# Side-chain replacements in a minibinder against ATPase P

The target was the bacterial protein ATPase P.

Target sequence: MICIDIPGREELRIDRLALDFNGTIAADGVLAEGVAERIALLSDLVDVIVLTADTYGSASAACEGLPLRLLTFPSDSAGLSKEEIVRSLGGGVCCVGNGYNDIGMFDLAALRIAVLGEEGTCAALLGHADVLVPGPCEALDLLLRPSRLRATLRA

Starting minibinder: VIEIDIEETLPAGEDAEEVQEAAYDFVAAIERALEERGFDVKAVAIFDQSDPKRLTIYMRLTIERRQ

Predicted structure:
Amino acid sequence: MICIDIPGREELRIDRLALDFNGTIAADGVLAEGVAERIALLSDLVDVIVLTADTYGSASAACEGLPLRLLTFPSDSAGLSKEEIVRSLGGGVCCVGNGYNDIGMFDLAALRIAVLGEEGTCAALLGHADVLVPGPCEALDLLLRPSRLRATLRA
Amino acid sequence: VIEIDIEETLPAGEDAEEVQEAAYDFVAAIERALEERGFDVKAVAIFDQSDPKRLTIYMRLTIERRQ
Repeated sequence: MICIDIPGREELRIDRLALDFNGTIAADGVLAEGVAERIALLSDLVDVIVLTADTYGSASAACEGLPLRLLTFPSDSAGLSKEEIVRSLGGGVCCVGNGYNDIGMFDLAALRIAVLGEEGTCAALLGHADVLVPGPCEALDLLLRPSRLRATLRA
Repeated sequence: VIEIDIEETLPAGEDAEEVQEAAYDFVAAIERALEERGFDVKAVAIFDQSDPKRLTIYMRLTIERRQ
């Protein structure tokens, strides 16, 4: 669990990290450089869950050997599936995403990080996010270096 | 409101893709049949593929009479 004291807010308590795959931590089925290393470090602190509509192999191959849960679902119900997963996880969930279909799960999360990815970021998602970062490593580093998160969110 | 929750863990084998597709088809068929009888159905199928030797399937159907 990661605990972050942010002046002007209730203490943030993060038990689980829910990561959207395509467009967030990966491009073209390949994890962005530095992501696997950070997942390994974070797995000692929180439960790491990767969410993807990719049922046929590229996400499974990319995540093989990493200390995480890989949850898959149909692409035509991705938003509802992500929302249901976050609802069922319990505890404090940090969600990381870039897309329109991440809005539902963001609204259930304790911390909501939007990634400005190479494939773009849904503008509407920003109204549901706590923080916007330029890439997936920067998103994970907010949890590994919580002073950055505190400085960004403090009143 | 009726909620049906199914959770099953199966050995993951060469047929894992076929099992996943069958689960999706099953949920879609139930949704269609109930909608024809005047119900609104929300259906979700989620697969835990974390362990290469096991496949865990979560299915939830939420069923309401259409107003």

All structures and effects on binding described here are a model's predictions, plausible but never measured.

## The binder's second and third strands

Round 1 tested V44I, and predicted binding was essentially unchanged. Val44, in the binder's second strand, had rested against Leu80 of a target helix, while isoleucine lay against Glu84 of the same helix. The extra carbon apparently traded one contact for another, and the starting sequence remained the working design.

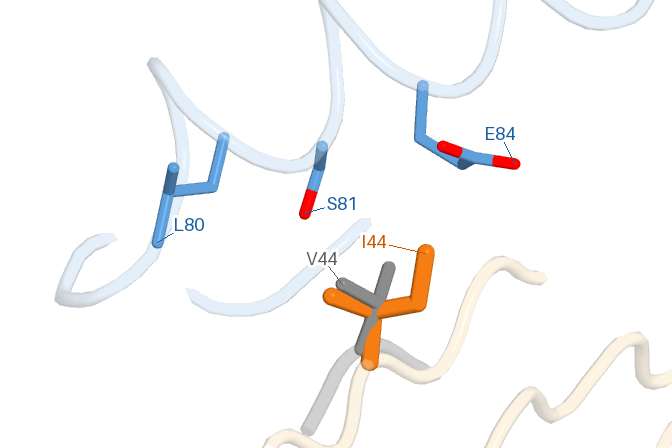
V44I beside target Leu80, Ser81 and Glu84, with the old side chain in gray, the new one in orange and target residues in blue. Only one of the repeated predictions is pictured each time, with dashes for its possible hydrogen bonds; the text counts only contacts that most of the models share.

With F47H in round 2, predicted affinity fell. Binder Phe47, in the same strand, had formed a backbone-to-backbone hydrogen bond with target Thr72. Histidine kept it and added another hydrogen bond to that residue, so the contacts did not explain the decline. A smaller, more polar ring may suit the site less well. Phe47 stayed.

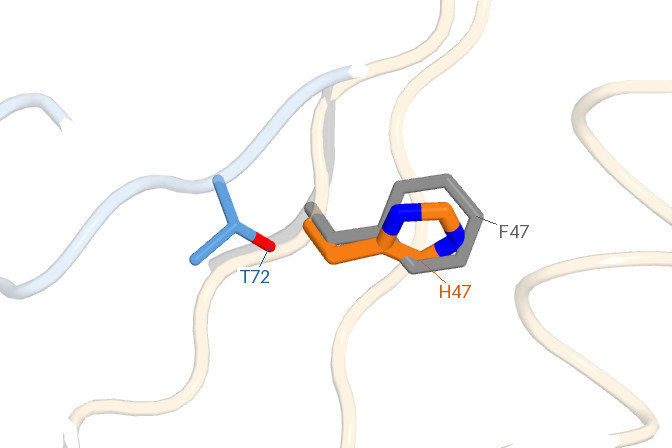
F47H shown with target Thr72.

Round 3 introduced R60Y in the binder's third strand, and the modelled interface improved. Arg60 had packed against target Glu84 and formed a salt bridge with it, whereas tyrosine kept only the packing. Binder Ile46 gained contact with target Ser81, while binder Gln49 lost its hold on target Leu70 and Thr72. An exposed salt bridge can be worth little in water, and a ring may have seated the binder better against the helix. R60Y entered the working design.

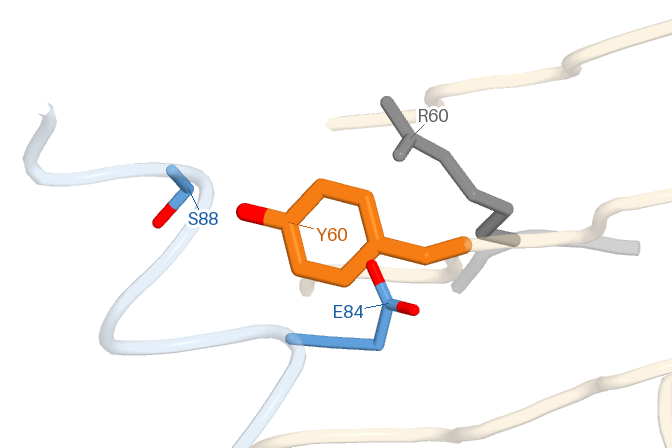
R60Y near target Glu84 and Ser88.

In round 4, D48A lowered predicted affinity sharply. Asp48, in the binder's second strand, had made a salt bridge with target Arg69 and lain against target Leu71. With alanine, the model could not place the binder reliably. Removing the carboxylate probably removed an anchor on the target's strand, and Asp48 was retained.

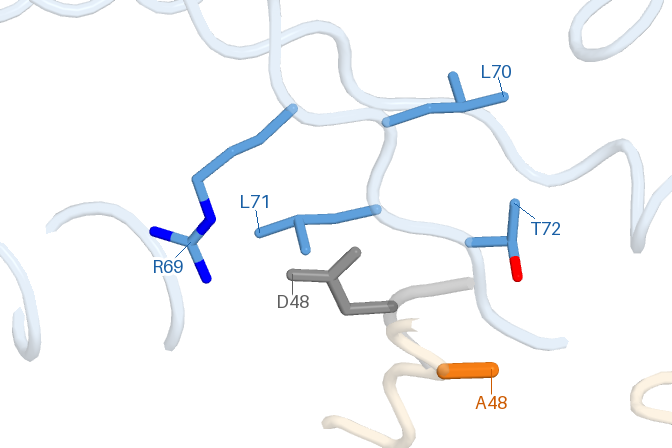
The D48A variant laid onto the earlier design's pose, with target Arg69, Leu70, Leu71 and Thr72.

Predicted binding was reduced by I46V in round 5. Binder Ile46 had touched Ser81 and Ile85 of the target helix, and valine contacted Ile85 and Phe73 instead. Binder Phe47 gained a hydrogen bond to target Thr72, but binder Tyr24 lost one to target Asp76. The shorter side chain probably filled the space between the target's helix and strand less well, and it was not kept.

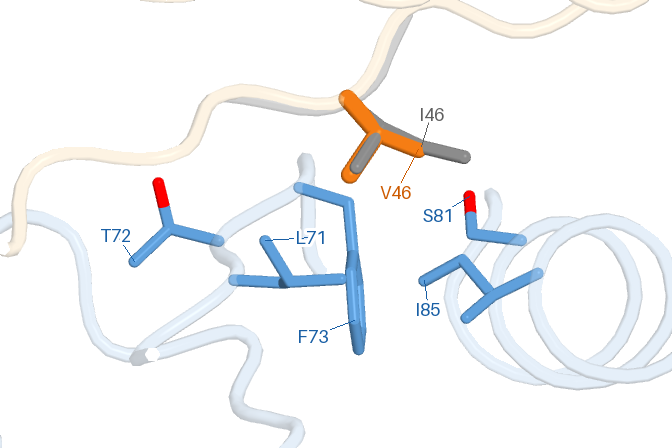
I46V among target Leu71, Thr72, Phe73, Ser81 and Ile85.

## The binder's loop and its flanking strands

Round 6 tried Q49E, which made no appreciable difference to predicted affinity. Gln49, in the loop after the binder's second strand, had leaned on target Tyr56. Glutamate instead paired its backbone with target Leu70 and both touched and hydrogen-bonded to Thr72. Glutamine had made those same contacts in the starting design, so they did not require a charge. Gln49 remained.

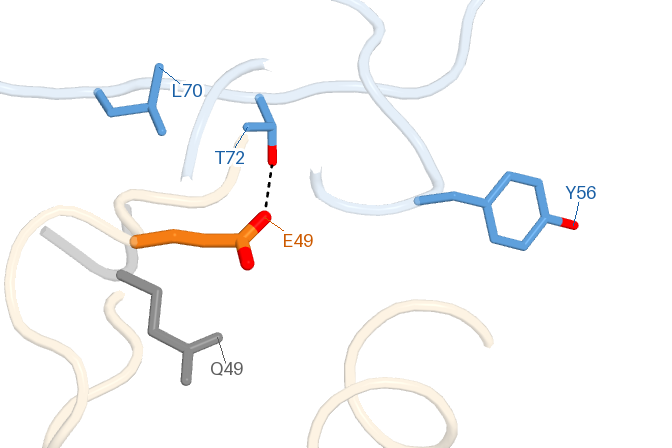
Q49E with target Tyr56, Leu70 and Thr72.

The modelled interface deteriorated with V44P in round 7. Proline touched target Leu80, Ser81 and Glu84, just as binder Val44 did in the working design. Binder Gln49 regained its contacts with target Leu70 and Thr72, while binder Tyr24 lost its hydrogen bond to target Asp76. Proline lacks a backbone NH and fits poorly in strands, so the cost may have been to the binder's own structure. Valine was kept.

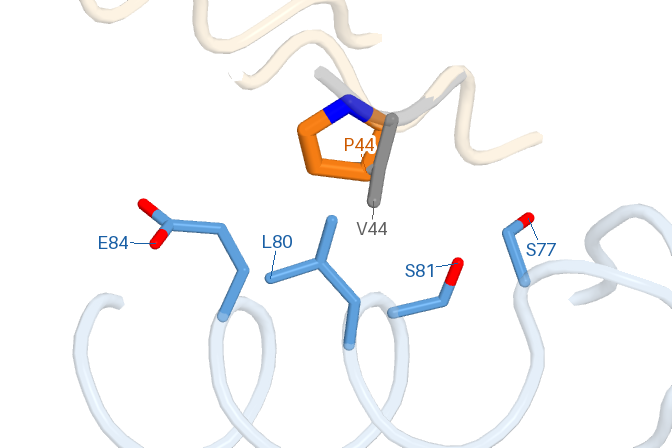
V44P facing target Ser77, Leu80, Ser81 and Glu84.

Round 8, Y58F, left predicted binding about level. Tyr58, in the binder's third strand, had hydrogen-bonded to target Arg69, which phenylalanine only grazed. Binder Gln49 meanwhile recovered its backbone bond to target Leu70. The hydroxyl was either a minor contributor or compensated for, and the working design was left alone.

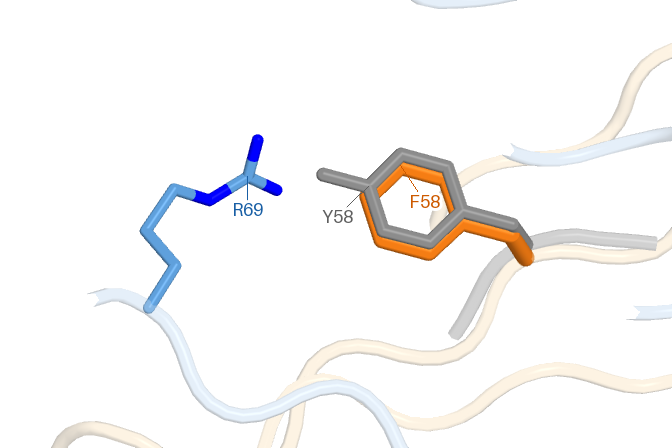
Y58F next to target Arg69.

The replacement in round 9, D48Q, was expected to hurt binding. Glutamine still lay against target Leu71, but offered target Arg69 a neutral hydrogen bond in place of the salt bridge. Binder Ser50 also lost its bond to the backbone of target Leu70. Together with the alanine result, this suggested that a short, negatively charged side chain mattered here, and Asp48 stayed.

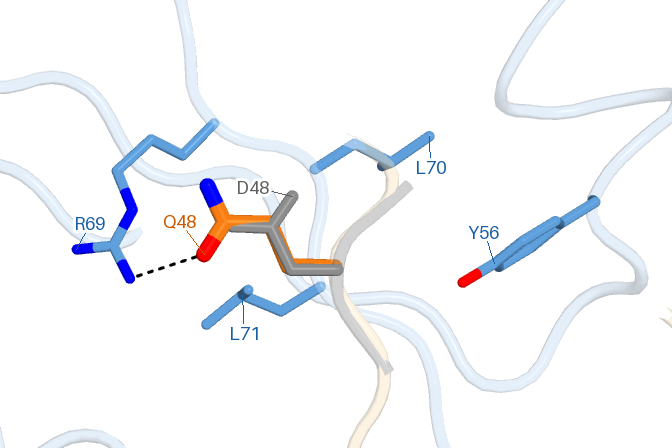
D48Q with target Tyr56, Arg69, Leu70 and Leu71.

Round 10 made I46Q, and predicted affinity fell steeply. Where binder Ile46 had fitted against target Ser81 and Ile85, glutamine yielded no dependable model of the complex. Burying an amide in a largely hydrophobic site costs it its hydrogen bonds to water, a likely reason for the drop. The replacement was discarded.

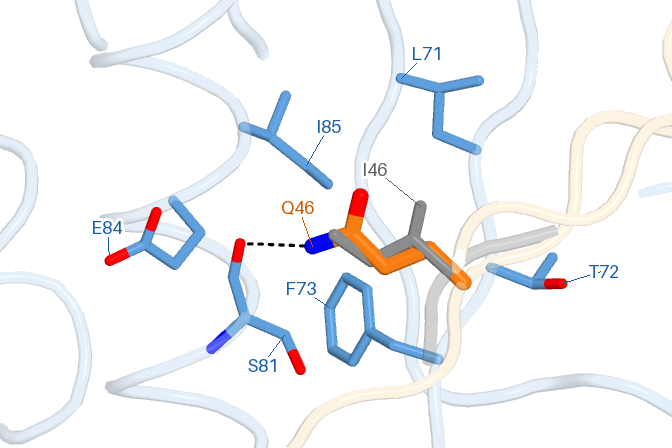
I46Q amid target Leu71, Thr72, Phe73, Ser81, Glu84 and Ile85.

With S50T in round 11, predicted affinity rose. Threonine preserved the hydrogen bond from this binder loop position to the backbone of target Leu70 and added packing against target Arg69. Neighboring binder Gln49 regained its hydrogen bonds to target Leu70 and Thr72. The added methyl group plausibly supplied contact surface and steadied the loop without sacrificing the hydroxyl. S50T was carried forward alongside R60Y.

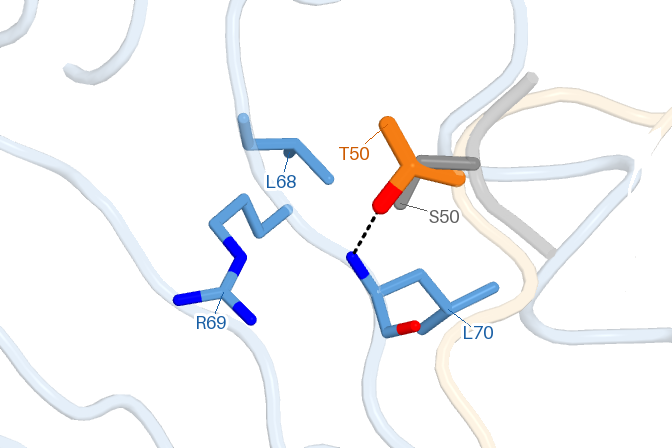
S50T beside target Leu68, Arg69 and Leu70.

## Along the target's helix and strand edge

Round 12 applied V44P to the updated working design, and predicted affinity was far lower. Binder Val44 had contacted target Leu80 and Glu84. Proline reached both plus Ser81, and binder Gln49 gained packing on target Thr72. These extra contacts could not account for the loss, which again pointed to a disturbed binder strand. Val44 stayed.

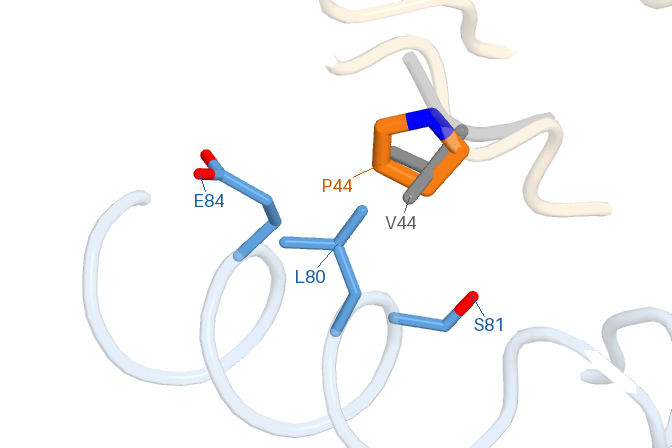
V44P against target Leu80, Ser81 and Glu84.

Predicted binding barely moved with K42R in round 13. Like Lys42, arginine in the binder's second strand lay against target Leu80. It added salt bridges to target Glu83 and Glu84, but also came close to the positive charge of target Arg87. Attraction and repulsion may have cancelled, and lysine was retained.

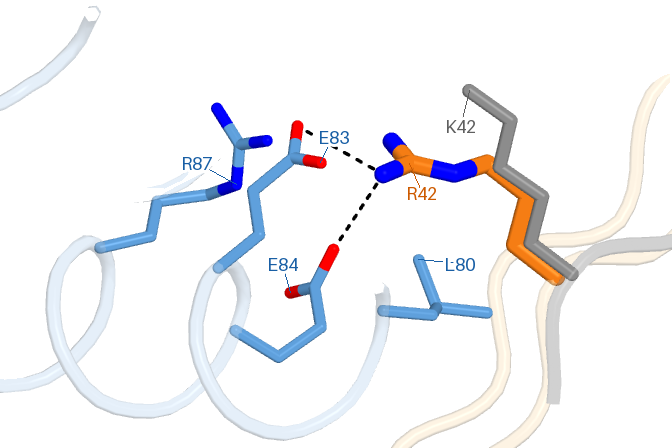
K42R with target Leu80, Glu83, Glu84 and Arg87.

Round 14 tested F47Y, which was expected to help binding. Binder Tyr47 kept the backbone pairing that phenylalanine had made with target Thr72, and it also packed against target Thr72, Phe73 and Pro74. No hydrogen bond from the new hydroxyl to the target appeared. Given the histidine result, the likelier advantage was a large ring lying more fully along the target's strand and the loop beyond it. F47Y joined the working design.

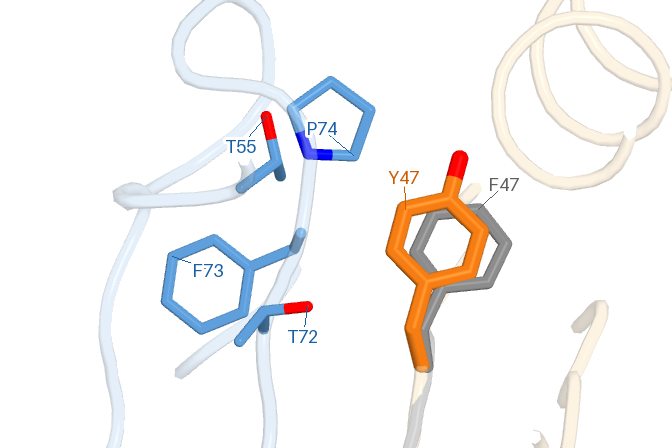
F47Y alongside target Thr55, Thr72, Phe73 and Pro74.

In round 15, V44H made the modelled interface deteriorate severely. Binder Val44 had touched target Leu80, Ser81 and Glu84, but histidine reached only Leu80. Binder Lys42 lost its own contact with Leu80, although binder Tyr60 gained one with Glu84. A flat, polar ring probably could not nestle against the helix as valine and isoleucine did, so it was dropped.

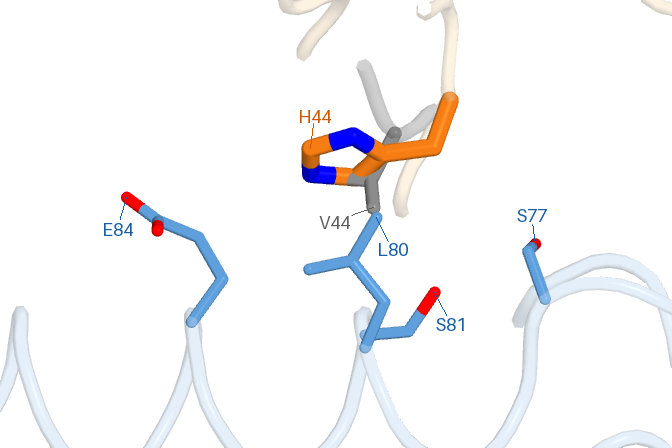
V44H near target Ser77, Leu80, Ser81 and Glu84.

Y60F, in round 16, gave about the same predicted affinity. By then binder Tyr60 was only brushing target Glu84 and Ser88, while phenylalanine packed against Glu84. This suggested that the earlier gain came from the ring or from removing arginine, with little owed to the hydroxyl. Tyr60 remained.

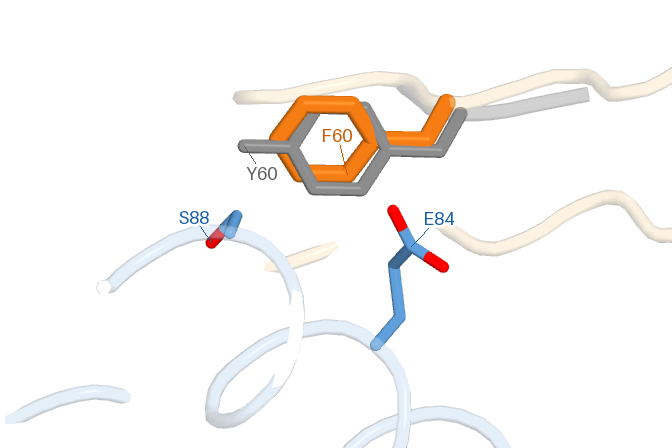
Y60F with target Glu84 and Ser88.

Round 17 returned to I46Q, and predicted binding was greatly reduced. Binder Ile46 had still been seated against target Ser81 and Ile85, and with glutamine the model again found no trustworthy placement. The gains at binder positions 47 and 50 evidently could not offset a polar side chain here. Isoleucine was kept.

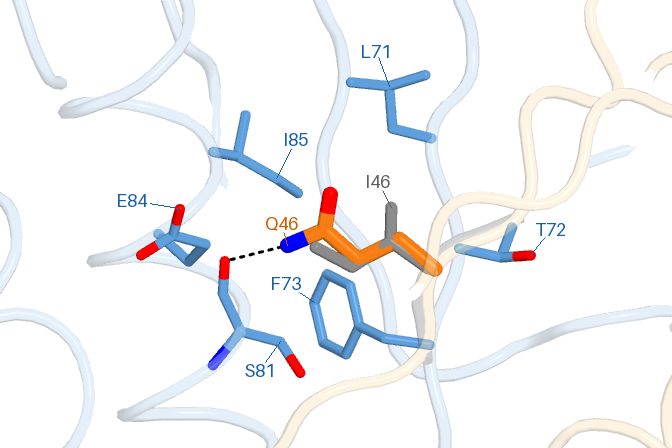
I46Q surrounded by target Leu71, Thr72, Phe73, Ser81, Glu84 and Ile85.

Round 18 repeated K42R, and predicted binding was again essentially unchanged. Arginine kept the contact of binder Lys42 with target Leu80 and bridged to target Glu83 and Glu84, still close to target Arg87. Salt bridges on this patch of mixed charge appeared to bring no net benefit, and Lys42 stayed.

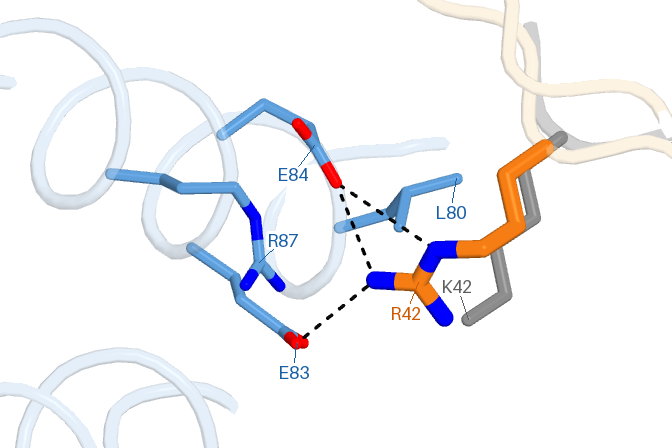
K42R beside target Leu80, Glu83, Glu84 and Arg87.

## What ATPase P wants from a binder

The best design carried F47Y+S50T+R60Y. Its predicted binding was far better than that of the starting design, and its interface was modelled with confidence.

Final minibinder: VIEIDIEETLPAGEDAEEVQEAAYDFVAAIERALEERGFDVKAVAIYDQTDPKRLTIYMYLTIERRQ

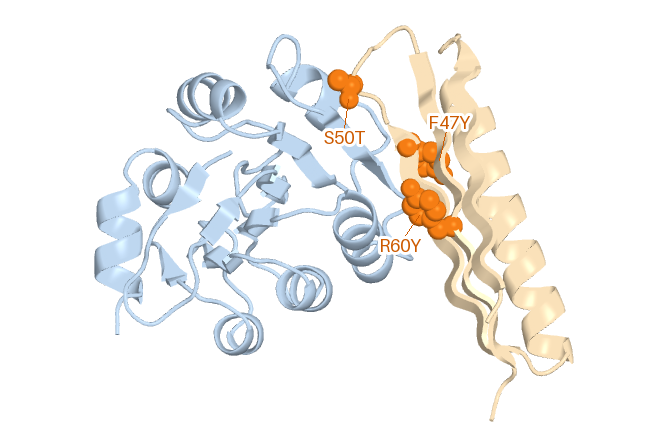
The final complex, with the target in pale blue, the binder in pale orange and side chains that differ from the start as orange spheres.

The predictions favored a binder whose second strand and following loop paired with the target backbone at Leu70 and Thr72 while presenting nonpolar side chains to the nearby helix. Binder positions 44, 46 and 48 were the most sensitive. They called for valine or isoleucine at 44 against the helix, isoleucine at 46 against target Ser81 and Ile85, and aspartate at 48 opposite target Arg69.

Around that core, the model preferred tyrosine at binder position 47 along target Thr72 to Pro74, threonine at 50 beside target Arg69 and Leu70, and an aromatic ring at 60 near target Glu84. Positions 42, 49 and 58 tolerated the conservative replacements tried. Binder Glu17 and Tyr24 touched target Tyr56 and Pro74, respectively, but were never varied.

The predictions argued against proline or histidine at binder position 44, a shorter or polar side chain at 46, histidine at 47, and loss of the charge at 48. They gave no reason to pursue salt bridges to the target helix at the expense of close packing and an intact strand.